The starting design was a 90-residue helical minibinder directed at a TIGR04076 family protein from the Terrabacteria group.

Target sequence, possibly one domain of the protein: MRKNVKITVLRTEYYQDLAEQYAIPNLGMCPFHQKGQVLYSDGINPPEGMCGVAWQDLEPWVRQLSEGGLLQPSGTWLKDDSIGVFACPDGVRPVIFLLEAVD

Starting binder sequence: SYEEKVRRAREELVRKVKASLAILRSFGGKFKALEDSLKEILRLAQESDDVARLKVDRHDFKYQMTMYLTKFRGDPAAREALRFHKRLMQ

Here is the predicted structure of the unmutated complex.
């Protein structure tokens, strides 16, 4: 039976030194996500408010969790192989997500 | 005037985001997450009263379009949308 996946924004970062060196002026924080934000996916569809680029990277893991799978490749450094901890691909102001299957 | 510069920058960005949304919608929801991000960027741009803010909105638009669609390079729809985006932006 397919489960919903809870997506929690654990934190948002802004690396000032990288932004000053590489980013456009006045970049600012991620416009889509804030620490503590909680979103839910049915395992297939992006939740409302989810950054499209981040969803694209997370989608395979969201799908796998929704099907009852463990996140095998990531289990070697996480205490719990039934969750995912992933960054979006923005290296200057990354958003860190926690993925959890829920009933 | 500064207000005119902001209005022109906003109108230009809004037009480009709307044109891109129209293209993406023609693919029947294949790129739903990208569409949703562009809708949020459109909302932010329409509310912006600052040229510097609009430049960041423009950056976020380019980031979403290029990063998202590049991962679908094997898909003709994504290639079409990316070619459109490249022409639209320069």
């Amino acid at each position: 039976m397919r489960k919903n996946v809870k997506i929690t924004v654990l934190r948002t970062e802004y690396y000032q030194d990288l932004a000053e060196q590489y980013a456009i002026p006045n970049l600012g924080m991620c416009p889509f996500h804030q620490k503590g934000q909680v979103l839910y996916s049915d395992g297939i569809n992006p939740p409302e408010g989810m950054c499209g680029v981040a969803w694209q990277d997370l989608e395979p893991w969201v799908r796998q969790l929704s099907e009852g799978g463990l996140l095998q490749p990531s289990g070697t450094w996480l205490k719990d192989d039934s969750i995912g901890v992933f960054a979006c691909p923005d290296g200057v102001r990354p958003v860190i997500f926690l993925l959890e299957a829920v009933d | 005037s500064y207000e005119e510069k902001v209005r022109r920058a906003r109108e230009e960005l809004v037009r480009k985001v709307k044109a891109s949304l129209a293209i993406l919608r023609s693919f029947g929801g294949k790129f739903k997450a990208l569409e949703d991000s562009l809708k949020e960027i459109l909302r932010l741009a329409q509310e912006s009263d600052d040229v510097a803010r609009l430049k960041v909105d423009r950056h976020d638009f380019k980031y979403q379009m290029t990063m998202y669609l590049t991962k679908f390079r094997g898909d003709p729809a994504a290639r079409e949308a990316l070619r459109f985006h490249k022409r639209l932006m320069q």

The binder met the target with its second and third helices. From helix 2, A33 rested against target P46 and W55, while S37, E40 and I41 gathered around target F32, a loop residue. On helix 3, V56 and H59 lay against target loop residues L27 and I24, and D60 formed a salt bridge with target R93. Further along, binder Y63, Q64, M67, Y68, K71 and F72 covered a helical patch of the target comprising G52, V53, Q56 and D57.

All structures and binding changes described here were computed, and none was measured in a laboratory. Each round made one mutation in the parent sequence, meaning the best design up to that point.

## Round 1: R53→L

The predicted interaction of the R53→L variant lost strength against the parent sequence. Binder R53, on helix 3, had no consistent contact with the target, yet with leucine there the binder could not be placed reliably. The contacts did not explain the loss, and arginine stayed.

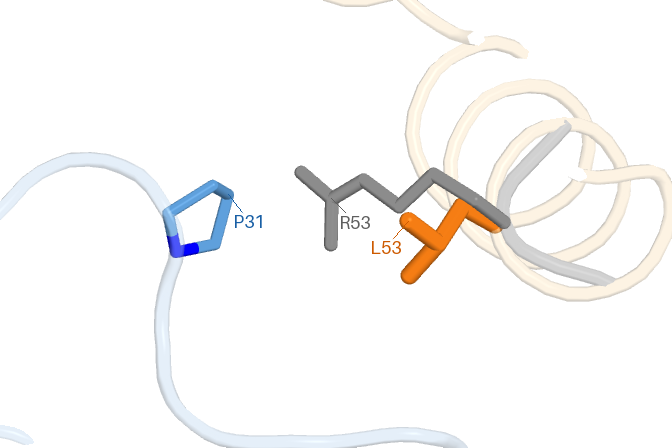
R53→L laid onto the parent's pose near target P31, with the old side chain in gray, the new one in orange and the target in blue. These views use one predicted model apiece and draw its polar contacts as dashes; a bond that most other predictions lack is treated as absent in the text.

## Round 2: S37→V

With S37→V in place, the binder was predicted to bind the target worse. The helix 2 serine had touched target F32 and hydrogen-bonded to the backbone of target G52. Valine has no hydroxyl for that bond and adds a branch, which may explain why no dependable complex emerged. The mutation was dropped.

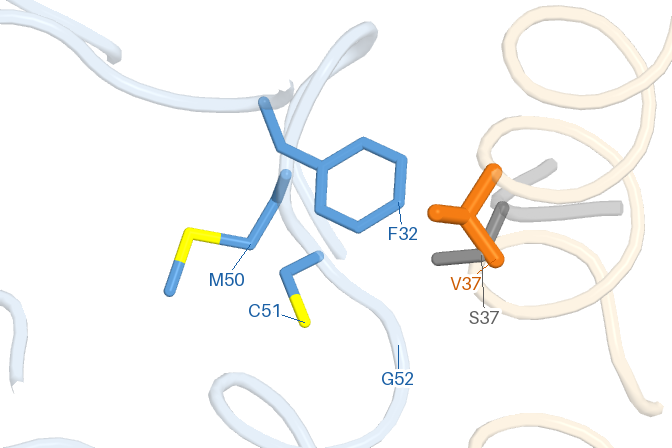
S37→V with target F32, M50, C51 and G52.

## Round 3: L34→M

Once L34→M was made, computed recognition of the target deteriorated. Binder L34, on helix 2, only grazed target G52, and the variant's placement was uncertain. A more flexible side chain might have unsettled the binder's own packing, though the contacts offered little evidence. Leucine was retained.

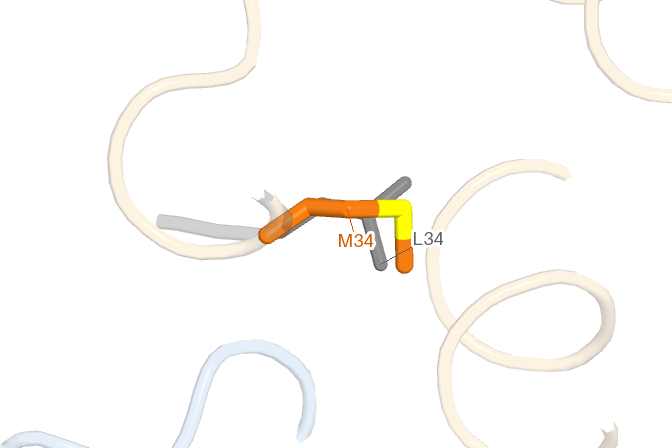
L34→M, with no target residue close enough to be drawn.

## Round 4: A33→H

The A33→H form gripped the target less tightly in the prediction and was set aside. Alanine's methyl group on helix 2 had nestled against target P46 and W55. The histidine variant had no clear docking position, suggesting that there was too little room for a polar ring.

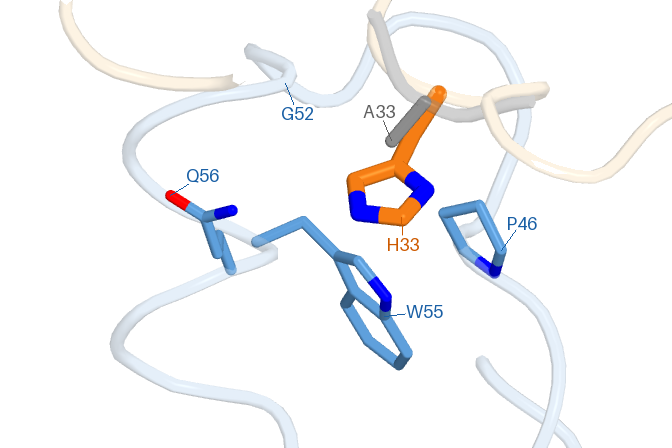
A33→H with target P46, G52, W55 and Q56.

## Round 5: M67→Y

M67→Y, when placed in the parent sequence, left predicted binding about where it was. Methionine on helix 3 had leaned on target V53. Tyrosine kept that contact, reached target P89 and D57, and hydrogen-bonded to the aspartate. The added bond may only have repaid the cost of taking those polar groups out of water. Methionine stayed.

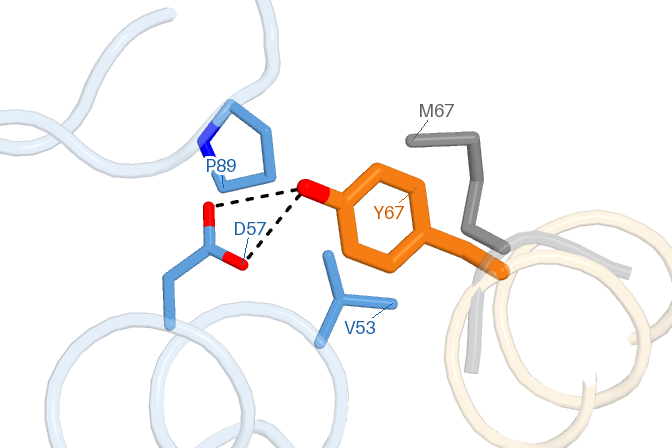
M67→Y with target V53, D57 and P89.

## Round 6: Q64→V

Benchmarked against the parent sequence, Q64→V ranked lower for predicted binding. This helix 3 glutamine had pressed against target F32 and V53 while hydrogen-bonding to the backbone of target G52 and V53. Valine has neither the reach nor the amide, a likely reason the variant found no reliable placement. It was not kept.

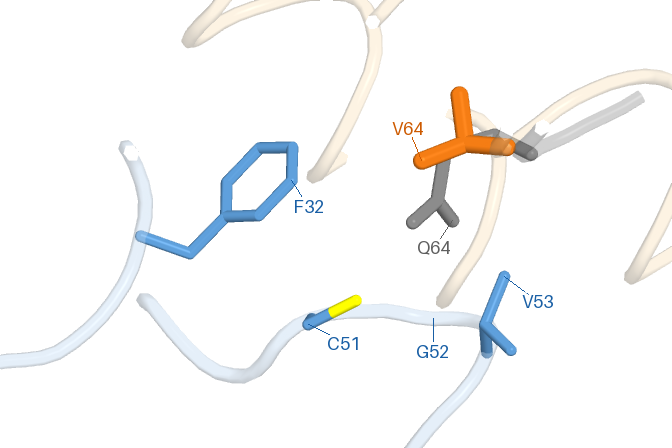
Q64→V with target F32, C51, G52 and V53.

## Round 7: K55→V

The modelled interaction of the K55→V variant was weaker than the parent's, so lysine remained. Binder K55 had only brushed target I24, too little to account for the uncertain complex that followed. Valine's poor helix-forming tendency could have disturbed helix 3.

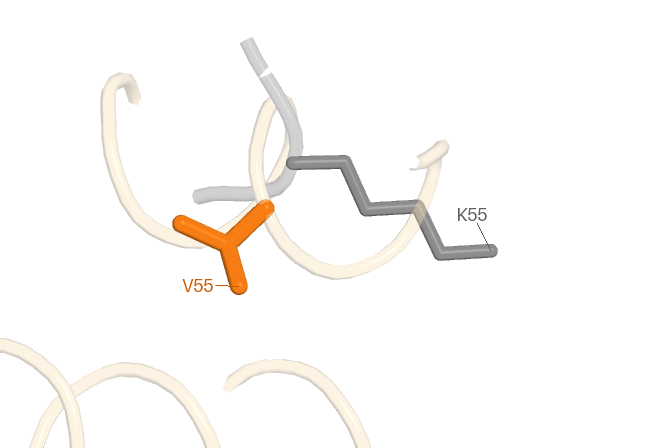
K55→V laid onto the parent's pose, with no target residue near enough to be drawn.

## Round 8: V56→M

Carrying V56→M, the binder was expected to bind worse. Valine on helix 3 had sat against target L27, whereas the methionine variant could not be positioned with confidence. Both side chains are hydrophobic, so the loop probably responded to their shape. The parent sequence was unchanged.

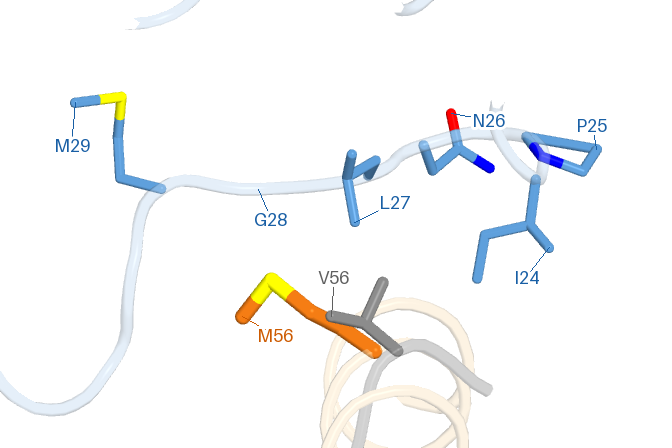
V56→M beside the target stretch from I24 to M29.

## Round 9: E40→G

After E40→G, predicted recognition of the target continued essentially unaltered. Glutamate on helix 2 had lain against target F32, and glycine made no lasting contact. Since the whole side chain could go at no evident cost, glutamate seemed to offer little net benefit beside that aromatic ring. Glycine was not carried forward.

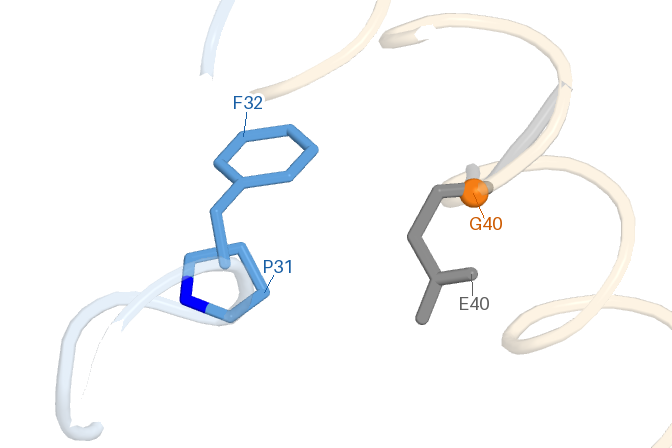
E40→G with target P31 and F32.

## Round 10: S37→K

The S37→K form held the target less tightly in the model and was discarded. No trustworthy arrangement replaced the one in which serine met target F32 and the G52 backbone. Lysine can donate hydrogen bonds, but it is long and charged. Together with the valine result, this suggested a site suited to a side chain both small and polar.

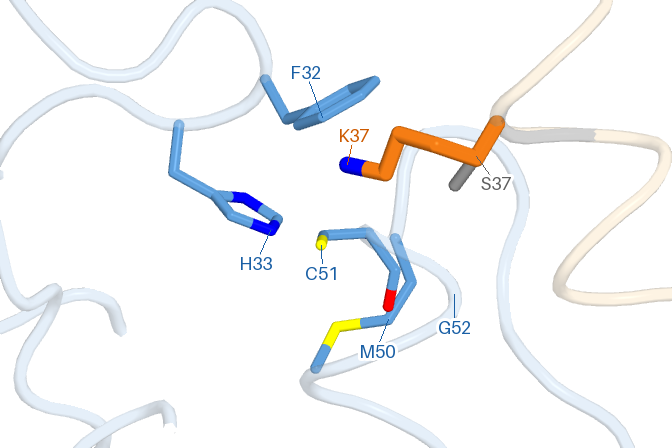
S37→K laid onto the parent's pose, with target F32, H33, M50, C51 and G52.

## Round 11: D57→L

D57→L, introduced on the binder's helix 3, shifted predicted binding favorably and became part of the parent sequence. Neither aspartate nor leucine made steady contact with the target, and binder F72 lost its contact with target Q56. Any benefit was therefore probably indirect. Leucine favors helices more than aspartate does, and it may have steadied the segment carrying binder V56 and D60.

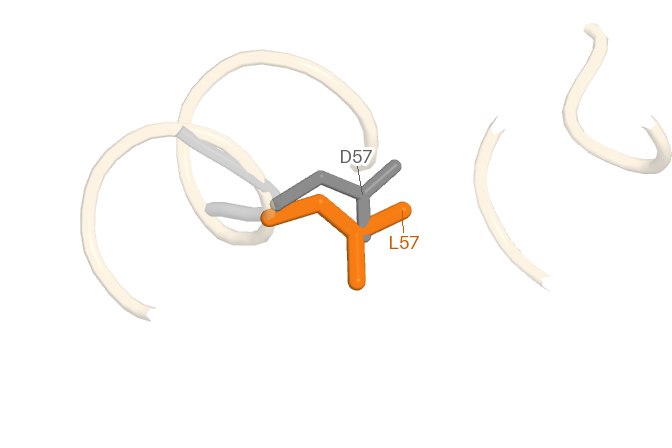
Binder D57→L, with no target residue close enough to be drawn.

## Round 12: V56→A

Compared with the new parent sequence, V56→A ranked lower for computed binding and was dropped. In this parent, binder V56 touched both I24 and L27 of the target. Alanine left the docking unresolved, plausibly because a lone methyl group could not fill the space against those hydrophobic residues.

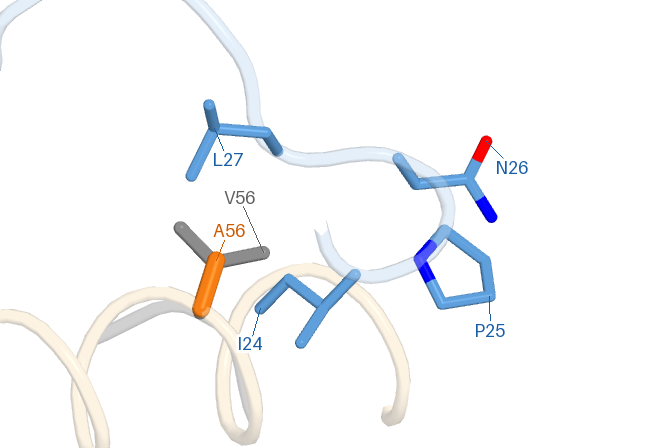
V56→A with target I24, P25, N26 and L27.

## Round 13: V56→I

The V56→I variant's predicted interaction lost strength against the parent sequence. Isoleucine preserved valine's contacts with target I24 and L27 and also reached N26, but binder A52 lost its own contact with that asparagine. Even one extra carbon may have altered how the loop sat against helix 3. Valine stayed.

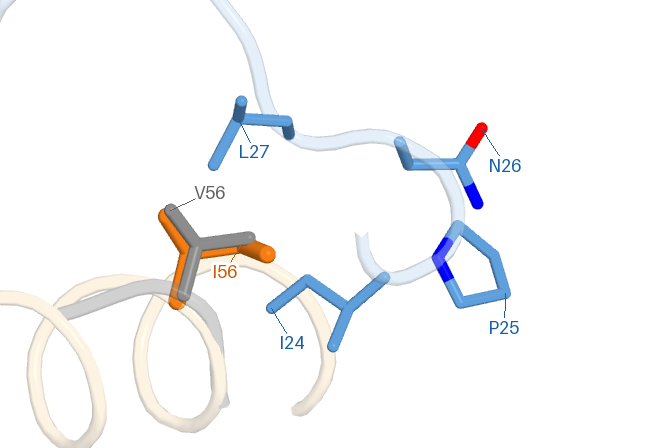
V56→I with target I24, P25, N26 and L27.

## Round 14: V56→Y

With V56→Y in place, the binder was predicted to bind far worse, and the mutation was rejected. Valine's fit against target I24 and L27 gave way to a poorly defined complex. The aromatic ring was probably much too bulky for a site where both smaller and moderately larger side chains had already fared worse.

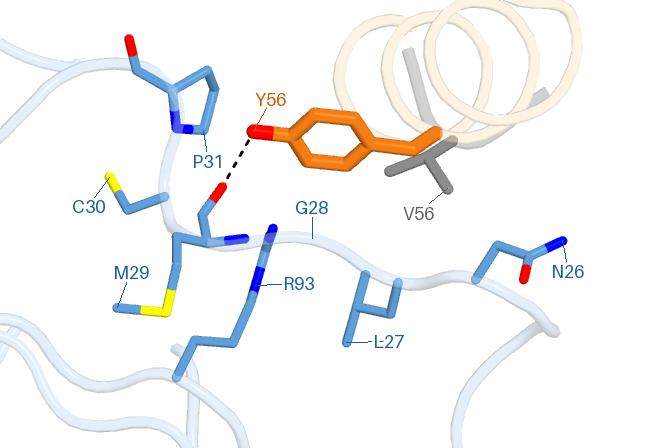
V56→Y with the target stretch from N26 to P31 and target R93.

## Round 15: D60→S

When D60→S was made, modelled recognition of the target declined. Aspartate on helix 3 had rested on target P31 and formed the salt bridge with target R93, while serine scarcely reached either. The missing charge pair was the likeliest cause, and aspartate was retained.

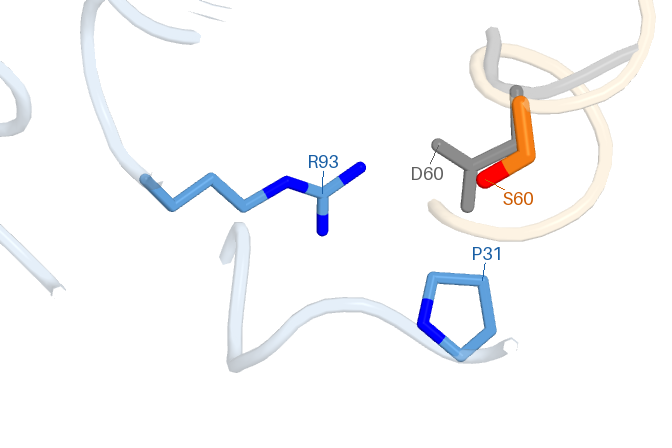
D60→S with target P31 and R93.

## Round 16: Q64→L

The Q64→L form had a looser predicted grip on the target and was not kept. In the parent, glutamine contacted target F32 and V53 and hydrogen-bonded to the V53 backbone. Leucine is closer to it in size than valine is, yet it too gave no convincing complex, pointing to the amide as the feature both lacked.

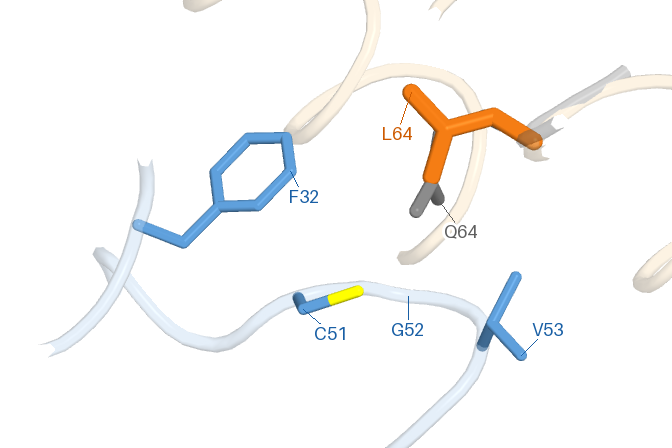
Q64→L with target F32, C51, G52 and V53.

## Round 17: A33→I

A33→I, placed in the parent sequence, shifted computed binding unfavorably. Alanine had fitted against target P46 and W55, but the variant's position on the target was in doubt. With nonpolar isoleucine losing ground as polar histidine had, size appeared to be the shared problem. Alanine remained.

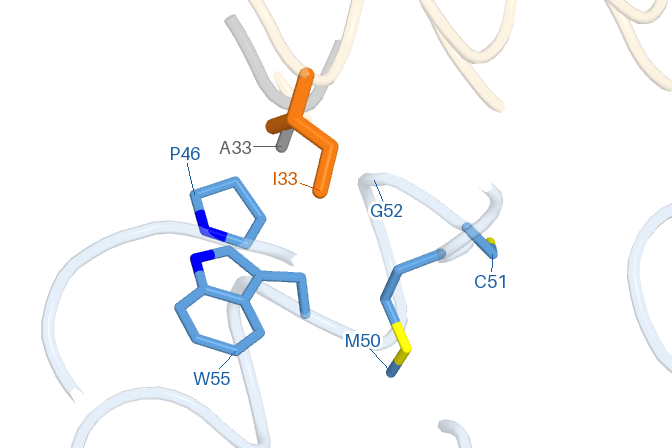
A33→I with target P46, M50, C51, G52 and W55.

## Round 18: D36→N

Set against the parent sequence, D36→N ranked far higher for predicted binding and was carried forward alongside D57→L. Aspartate on helix 2 had made no stable contact, while asparagine lightly touched target loop residues P46, P47, E48 and M50. Binder K39 also gained a salt bridge with target E48.

Such light contacts seemed too small to explain the gain alone. Asparagine keeps roughly the shape of aspartate without its charge, so the mutation may have relieved repulsion from target E48 and let the loop settle against the helix.

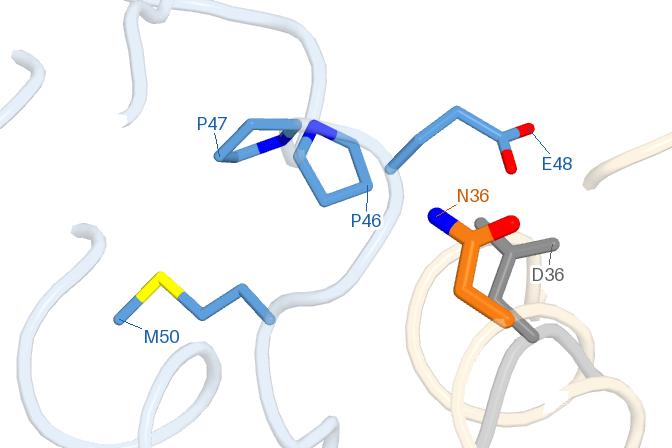
D36→N with target P46, P47, E48 and M50.

## Round 19: E40→I

The predicted interaction of the E40→I variant gained strength over the parent sequence, and the mutation was kept. Isoleucine on helix 2 retained glutamate's contact with target F32 and extended to target G49. Nearby, binder N36 now hydrogen-bonded to the backbone of target P47 and settled against E48. Glycine had made little difference in an earlier parent, so the gain probably came from added hydrophobic surface more than from removing the charge.

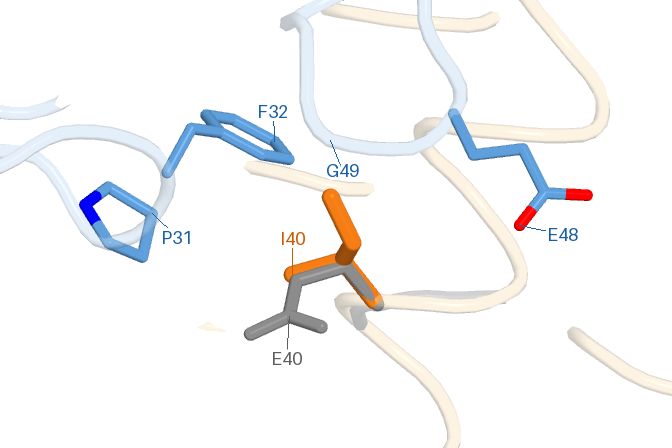
E40→I with target P31, F32, E48 and G49.

## The final design

The best design in the series combined D36→N, E40→I and D57→L. It ranked far above the start for predicted binding, and its interface was modelled with confidence.

Final binder sequence: SYEEKVRRAREELVRKVKASLAILRSFGGKFKALENSLKIILRLAQESDDVARLKVLRHDFKYQMTMYLTKFRGDPAAREALRFHKRLMQ

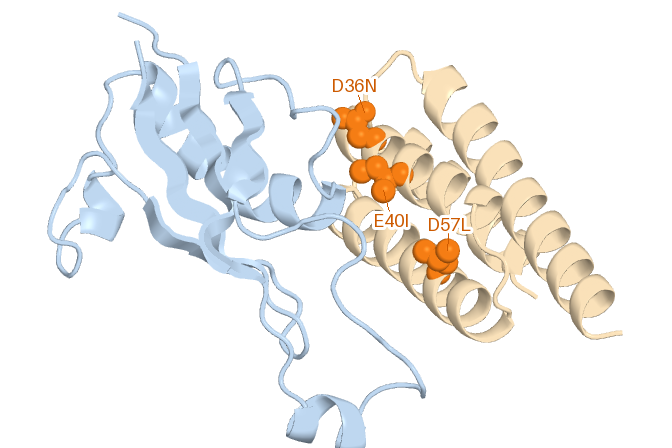
The whole final complex, with the target in pale blue, the binder in pale orange and the side chains that differ from the start as orange spheres.

## What the target wanted from a binder

On binder helix 2, the predictions favored small residues where the fit appeared close: alanine at 33 against target P46 and W55, and serine at 37 bonding to the target G52 backbone. They preferred a neutral amide at 36, beside target P47 and E48, and hydrophobic isoleucine at 40, against target F32 and G49.

On helix 3, they favored compact valine at 56 for target I24 and L27, aspartate at 60 for target R93, and glutamine at 64 to combine packing with hydrogen bonding to the target V53 backbone. Position 67 accepted methionine or tyrosine about equally. Binder Y63, Y68 and K71 also covered the target's helical patch, with K71 paired to target D57, but these were never varied. Among binder positions with little or no direct contact, leucine was preferred at 57, and L34, R53 and K55 each outranked the one replacement tried.

The predictions argued against adding bulk at binder positions 33 or 37, resizing 56 in either direction, removing the charge at 60 or the amide at 64, and leaving an acidic side chain at 36 near target E48.